# Editing a nanobody against a NusG-like domain

A glutamine on one of the target's helices sat in the middle of this binding site, where the starting nanobody reached it from the framework and all three CDR loops. The target was a NusG-like N-terminal domain-containing protein from the Bacillus cereus group. Every structure and effect on binding described here was computed, not measured.

Target: MSEQNPKAWYAASVISGKERIVVNELRKLAKSNHMKDFLFRIFVPTYMEVDEKGRKKEKLLYSRTIYVEMVLNEFTYGEIRISNFGFLLPSTDPTPIEEVEIEQIFQACGKDFDSWDGIS

Starting nanobody: QVQLQESGGGLVQAGGSLRLSCAASGSTSGLPLMGWYRQAPGKQRELLASITRDGSANYADSVKDRFTISRDNAKNTVYLQINSLKPEDTAVYYCNSPLVSYSRGYISYWGQGTQVTVSS

Backbone model:
Amino acid sequence: MSEQNPKAWYAASVISGKERIVVNELRKLAKSNHMKDFLFRIFVPTYMEVDEKGRKKEKLLYSRTIYVEMVLNEFTYGEIRISNFGFLLPSTDPTPIEEVEIEQIFQACGKDFDSWDGIS
Amino acid sequence: QVQLQESGGGLVQAGGSLRLSCAASGSTSGLPLMGWYRQAPGKQRELLASITRDGSANYADSVKDRFTISRDNAKNTVYLQINSLKPEDTAVYYCNSPLVSYSRGYISYWGQGTQVTVSS
């Protein structure tokens, strides 16, 4: 009966080097009264590379890419198209990522998908 | 396009070891992430391990002490060393490589799988 898409994870493009900036702004938007029921967690895919001396360096798993958990419709898509945001992917018809596959992205970044609190 | 082919499965006694291989071909210059899953009859597909292009590995807690993922970028091949095998490790083991593209979105390439059977 519902014509509304369910809450799901989407990949999104952003301007190179602006991943953290966009994620921080989307997290602010997710707390707003008009988006809190539609926009939830936003993830920048970084992981820690450890060199031979044990030093850690943060690296992007996929450049120009963030992941957004949301209920997607015309209104909510319009709201997330903020500065430096590109498109939900594929740009012509955004499609949800399967849960087992988003779990892999979190694992690769050293995060536990089920317990991740939406910050870090 | 990427094609993945697993090998190295077989029948092994409990306590034994196997080394699984996943060879990637096609447009394969430095796949950002490769990983291993398994699926036993009547069960959901289970994420086991992932490894980034630069060798950063992560594991599911259930296999952390027994399985080791590695990769050889010159051969475009990822490996899963599976030790101290138990009958409950019996499954089809799949490798994958997820990619992100503007036009195709989040696309995961999968191999056909290799059977591992552990006898008591």

Residues are numbered sequentially along each chain, without an antibody numbering scheme. The glutamine was target Q104, and the site spread from its helix to target Y47 on a strand and Y62 on a loop. Each step made one nanobody edit and was compared with the running best.

Step 1. S50->Y in CDR2 was predicted to be deleterious. The serine had hydrogen-bonded to target Q104 and Q107. Tyrosine gave up those bonds to lie against target A108 and bond to its backbone, suggesting that a large ring fitted less well beside this helix than a small polar group.

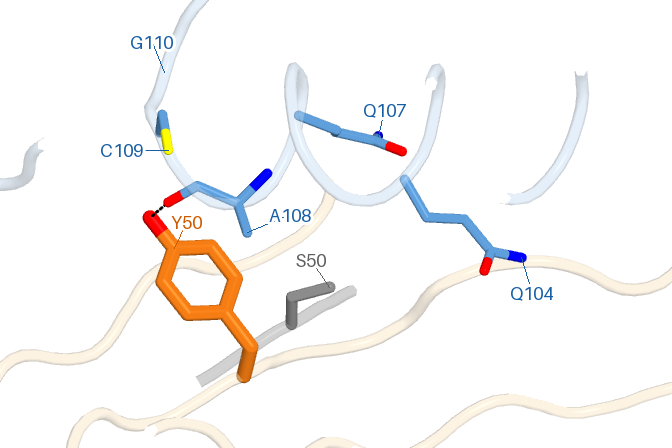
Nanobody S50->Y near target Q104, Q107 and A108, with the old side chain gray, the new one orange and target residues blue. Throughout, dashed lines are the polar contacts of just the one model drawn; the discussion ignores those that don't recur across predictions.

Step 2. V100->P in the nanobody's CDR3 was predicted to boost binding. Proline touched target Y62 and T65, just as valine had, so its own contacts did not explain the gain. Its ring restricts the backbone and may have steadied the loop. The edit joined the running best.

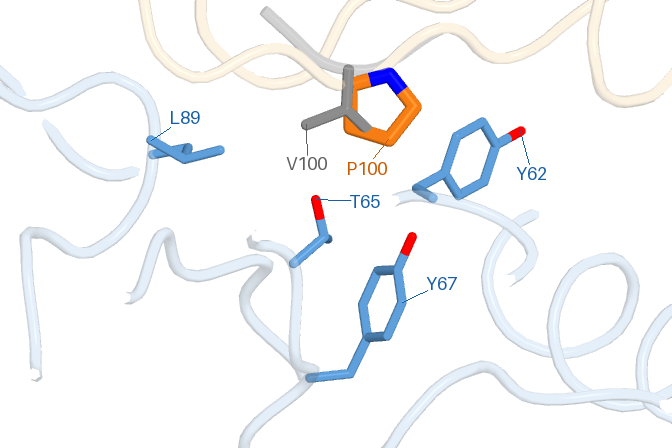
Nanobody V100->P beside target Y62 and T65.

Step 3. S108->N in CDR3 was predicted to be neutral. Serine had only grazed target E101, whereas asparagine rested against it and formed a hydrogen bond. Nanobody Y106 lost its own bond to that glutamate, so one donor may simply have replaced another.

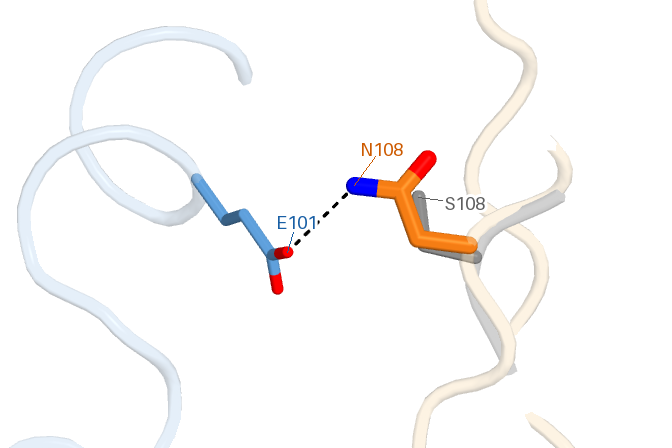
Nanobody S108->N beside target E101.

Step 4. With T52->F in CDR2, the modelled interaction got much weaker. Threonine had leaned on target Y47, and phenylalanine extended the contact to L61 and A108. Nearby, nanobody D54 lost some contact with target Y47 and E49. Despite touching more of the target, the rigid ring may have been too bulky for this space.

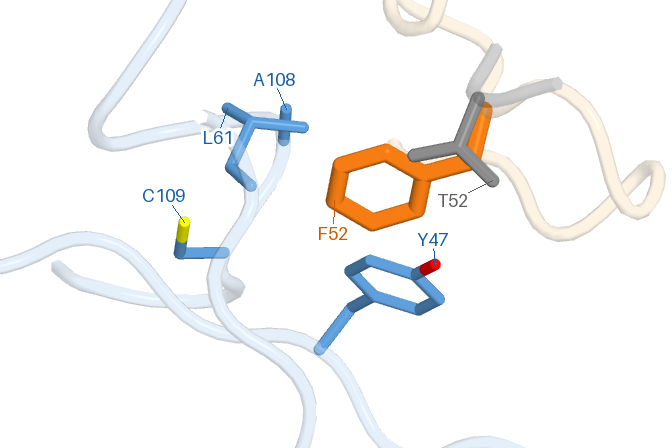
Nanobody T52->F among target Y47, L61 and A108.

Step 5. S50->A in CDR2 had a strongly negative predicted effect. Without the hydroxyl, the position lost its hydrogen bonding to target Q107 and merely brushed Q104. Since a larger and a smaller replacement had both forfeited that bonding, serine's polar fit probably mattered.

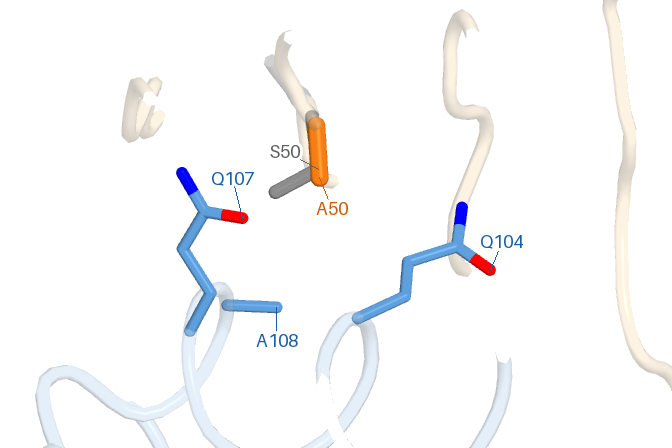
Nanobody S50->A near target Q104 and Q107.

Step 6. D54->H in CDR2 was predicted to diminish binding. Aspartate had formed a salt bridge with target K59 while sitting close to the like-charged E49. Histidine kept the hydrogen bond to target Y47 but lost the bridge and the close packing with Y47 and E49. Those losses apparently outweighed any relief from repulsion.

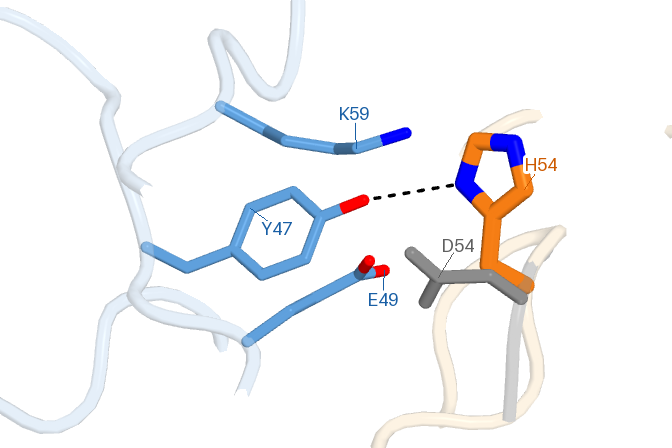
Nanobody D54->H with target Y47, E49 and K59.

Step 7. N96->S in CDR3 was predicted to be highly deleterious. The asparagine amide had hydrogen-bonded to target Q104, while serine made no consistent contact with the target. Serine is polar too, but it was probably too short to reach the glutamine.

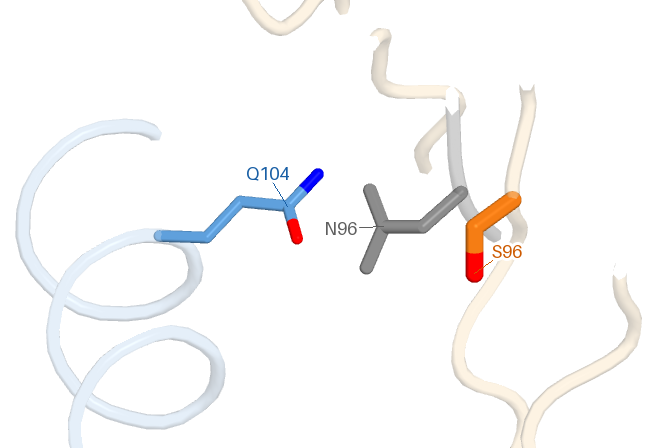
Nanobody N96->S facing target Q104.

Step 8. Y106->L in CDR3 left predicted binding about the same. Tyrosine had contacted target A11 and I97 and hydrogen-bonded to E101. Leucine settled against I97, E101 and I105, so hydrophobic packing may have made up for the missing bond.

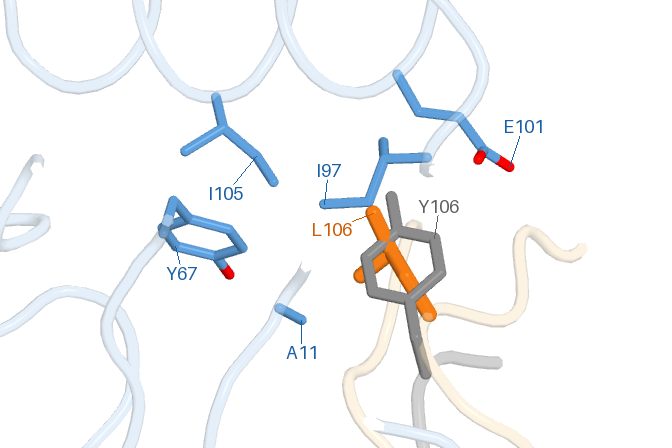
Nanobody Y106->L among target A11, I97, E101 and I105.

Step 9. For S56->F in CDR2, the predicted effect was negligible. Both side chains lay against target Y47, and the added ring found no new partner. The position seemed to have room for bulk without rewarding it.

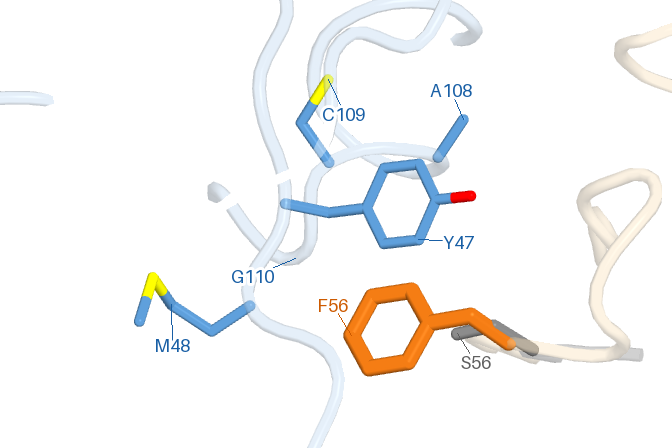
Nanobody S56->F beside target Y47.

Step 10. P100->S in CDR3 made the modelled interaction weaker. Serine stayed against target Y62 and gained a hydrogen bond to Y67, but lost contact with T65. Proline had now outperformed both valine and serine, consistent with a benefit from a rigid, nonpolar residue here.

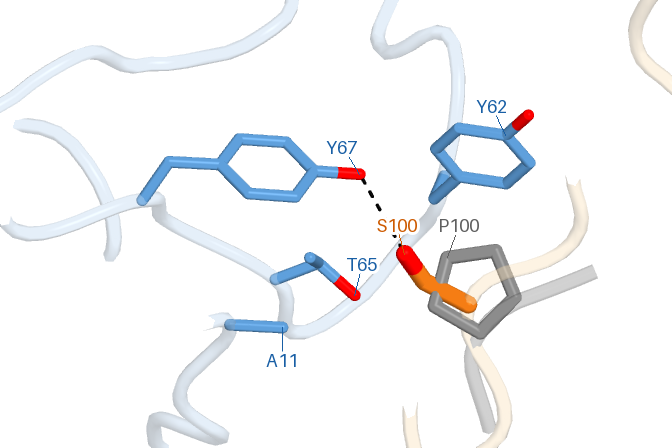
Nanobody P100->S near target Y62, T65 and Y67.

Step 11. Y102->L in CDR3 was predicted to be neutral. Tyrosine had spanned target S13, R64 and F87, of which leucine retained only S13. The ring's broader reach apparently contributed little.

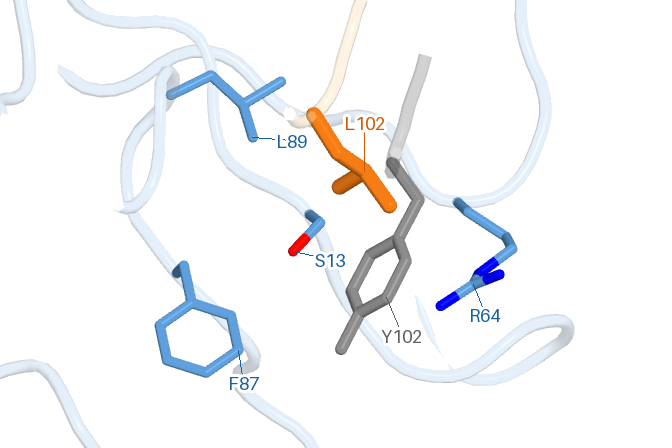
Nanobody Y102->L near target S13, R64 and F87.

Step 12. T52->L in CDR2 made little predicted difference. Leucine touched target Y47, as threonine had. Nanobody D54 lost the same contacts as in step 4, so those losses were unlikely to explain the phenylalanine result. The ring's size or shape was the more plausible cause.

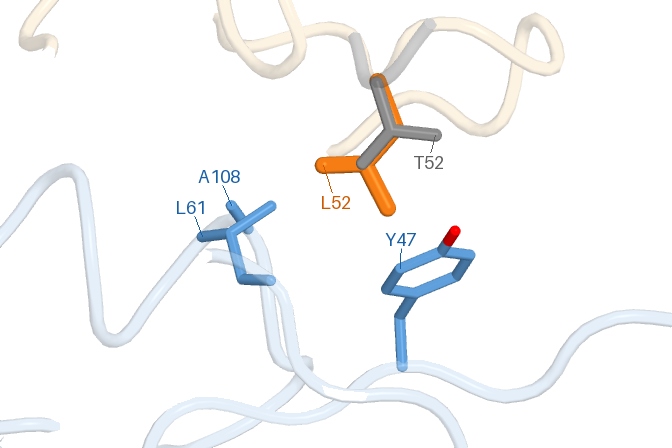
Nanobody T52->L beside target Y47.

Step 13. N96->G in CDR3 was predicted to diminish binding sharply. Glycine scarcely met target Q104 and could not replace the side-chain hydrogen bond. Nanobody Y37 also lost its bond to the backbone of target V100. As with serine, the result pointed to the asparagine-glutamine pair as an anchor.

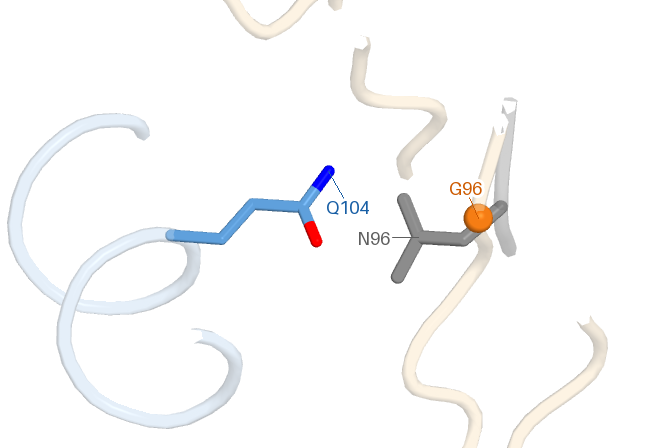
Nanobody N96->G facing target Q104.

Step 14. After Y106->F in CDR3, the modelled interaction was essentially unchanged. Removing the hydroxyl cost the bond to target E101, but the ring kept A11 and I97 and also lay against Y62, Y67, E101 and I105. Together with leucine, this suggested that several large hydrophobic side chains could serve here.

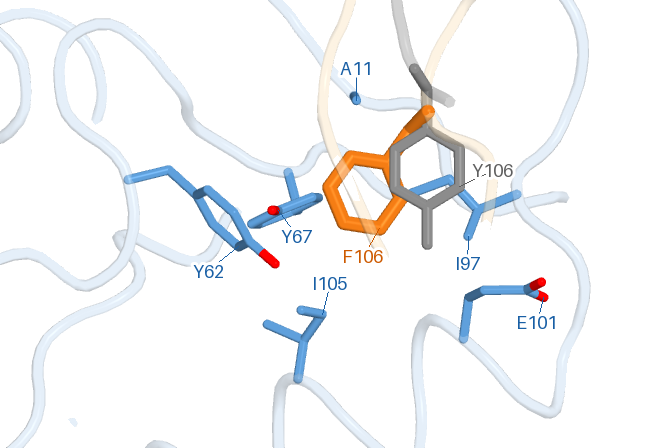
Nanobody Y106->F among target A11, Y62, Y67, I97, E101 and I105.

Step 15. The predicted effect of N58->L in CDR2 was negative. Asparagine had hydrogen-bonded to the backbone of target Q107. Leucine, similar in size but nonpolar, could only rest against Q107 and A108, and nanobody S50 and L47 lost contacts with the helix too. This spot seemed to favor a polar partner.

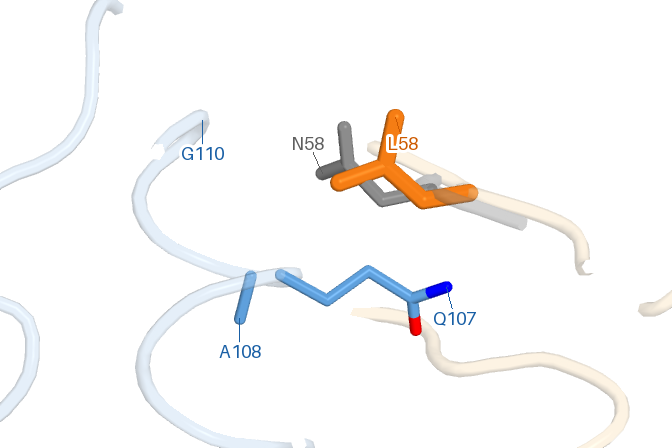
Nanobody N58->L beside target Q107 and A108.

Step 16. P98->V in CDR3 was predicted to be beneficial. The backbone hydrogen bond to target Y62 survived, while side-chain contact shifted from Q104 to E101 and I105. Further along the loop, nanobody Y102 reached target L89, and the backbone of nanobody R104 bonded to target T95. Valine's fit against isoleucine, a resettled loop, or both could have helped. The edit was carried forward alongside P100.

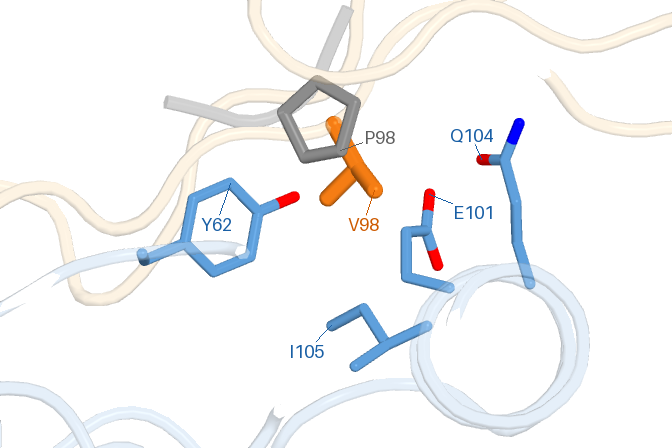
Nanobody P98->V among target Y62, E101, Q104 and I105.

Step 17. G105->Y in CDR3 had a large negative predicted effect. Glycine had sat lightly against target A11, L89, P90 and T95, whereas tyrosine contacted only P90. Nanobody P100 lost target T65, and nanobody Y102 lost target F87 and L89. The loop probably needed glycine's small size or backbone freedom to seat itself.

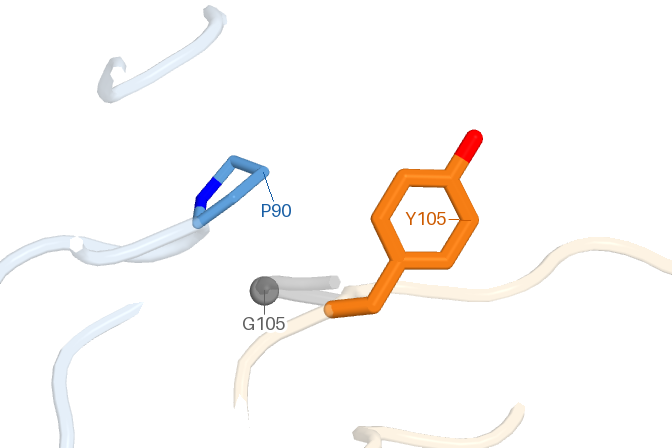
Nanobody G105->Y near target P90, with the old binder laid onto the new pose.

Step 18. S103->Y in CDR3 was predicted to be neutral. Serine and tyrosine each just skimmed target P90, suggesting that this side chain lay at the fringe of the interface.

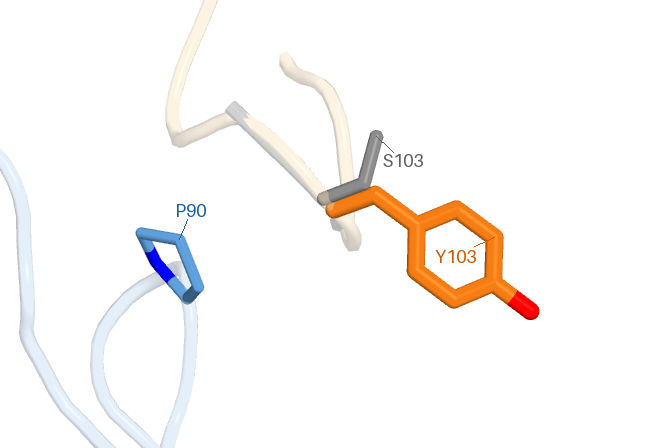
Nanobody S103->Y near target P90.

The best design overall came from step 16 and carried V100->P and P98->V. It was predicted to bind better than the starting nanobody, and its interface was modelled with confidence.

Final nanobody: QVQLQESGGGLVQAGGSLRLSCAASGSTSGLPLMGWYRQAPGKQRELLASITRDGSANYADSVKDRFTISRDNAKNTVYLQINSLKPEDTAVYYCNSVLPSYSRGYISYWGQGTQVTVSS

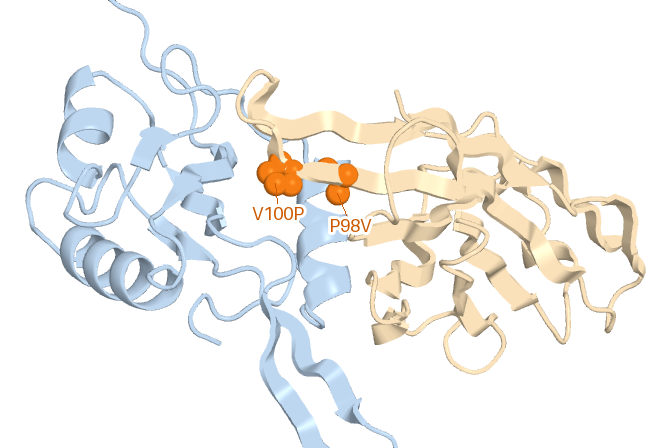
The final complex, with the target pale blue, the nanobody pale orange and side chains that differ from the start shown as orange spheres.

Against this target, the predictions favored precise polar partners along the helix: an asparagine at nanobody position 96 for target Q104, and a serine at 50 and an asparagine at 58 for target Q107 and A108. They also favored an aspartate at nanobody 54 beside target K59 and Y47. Nanobody L33, Y37 and L47 lined the helix as well, though their importance went untested.

In CDR3, the predictions preferred valine at 98 against target E101 and I105, proline at 100 against target Y62 and T65, and glycine at 105. Nanobody position 106 accepted each large hydrophobic residue tried, while 56, 102, 103 and 108 tolerated their replacements without gain. The changes to avoid, by these predictions, were an aromatic ring at nanobody 50, 52 or 105, a shorter side chain at 96, and any trade of the key hydrogen bonds or the salt bridge for extra bulk.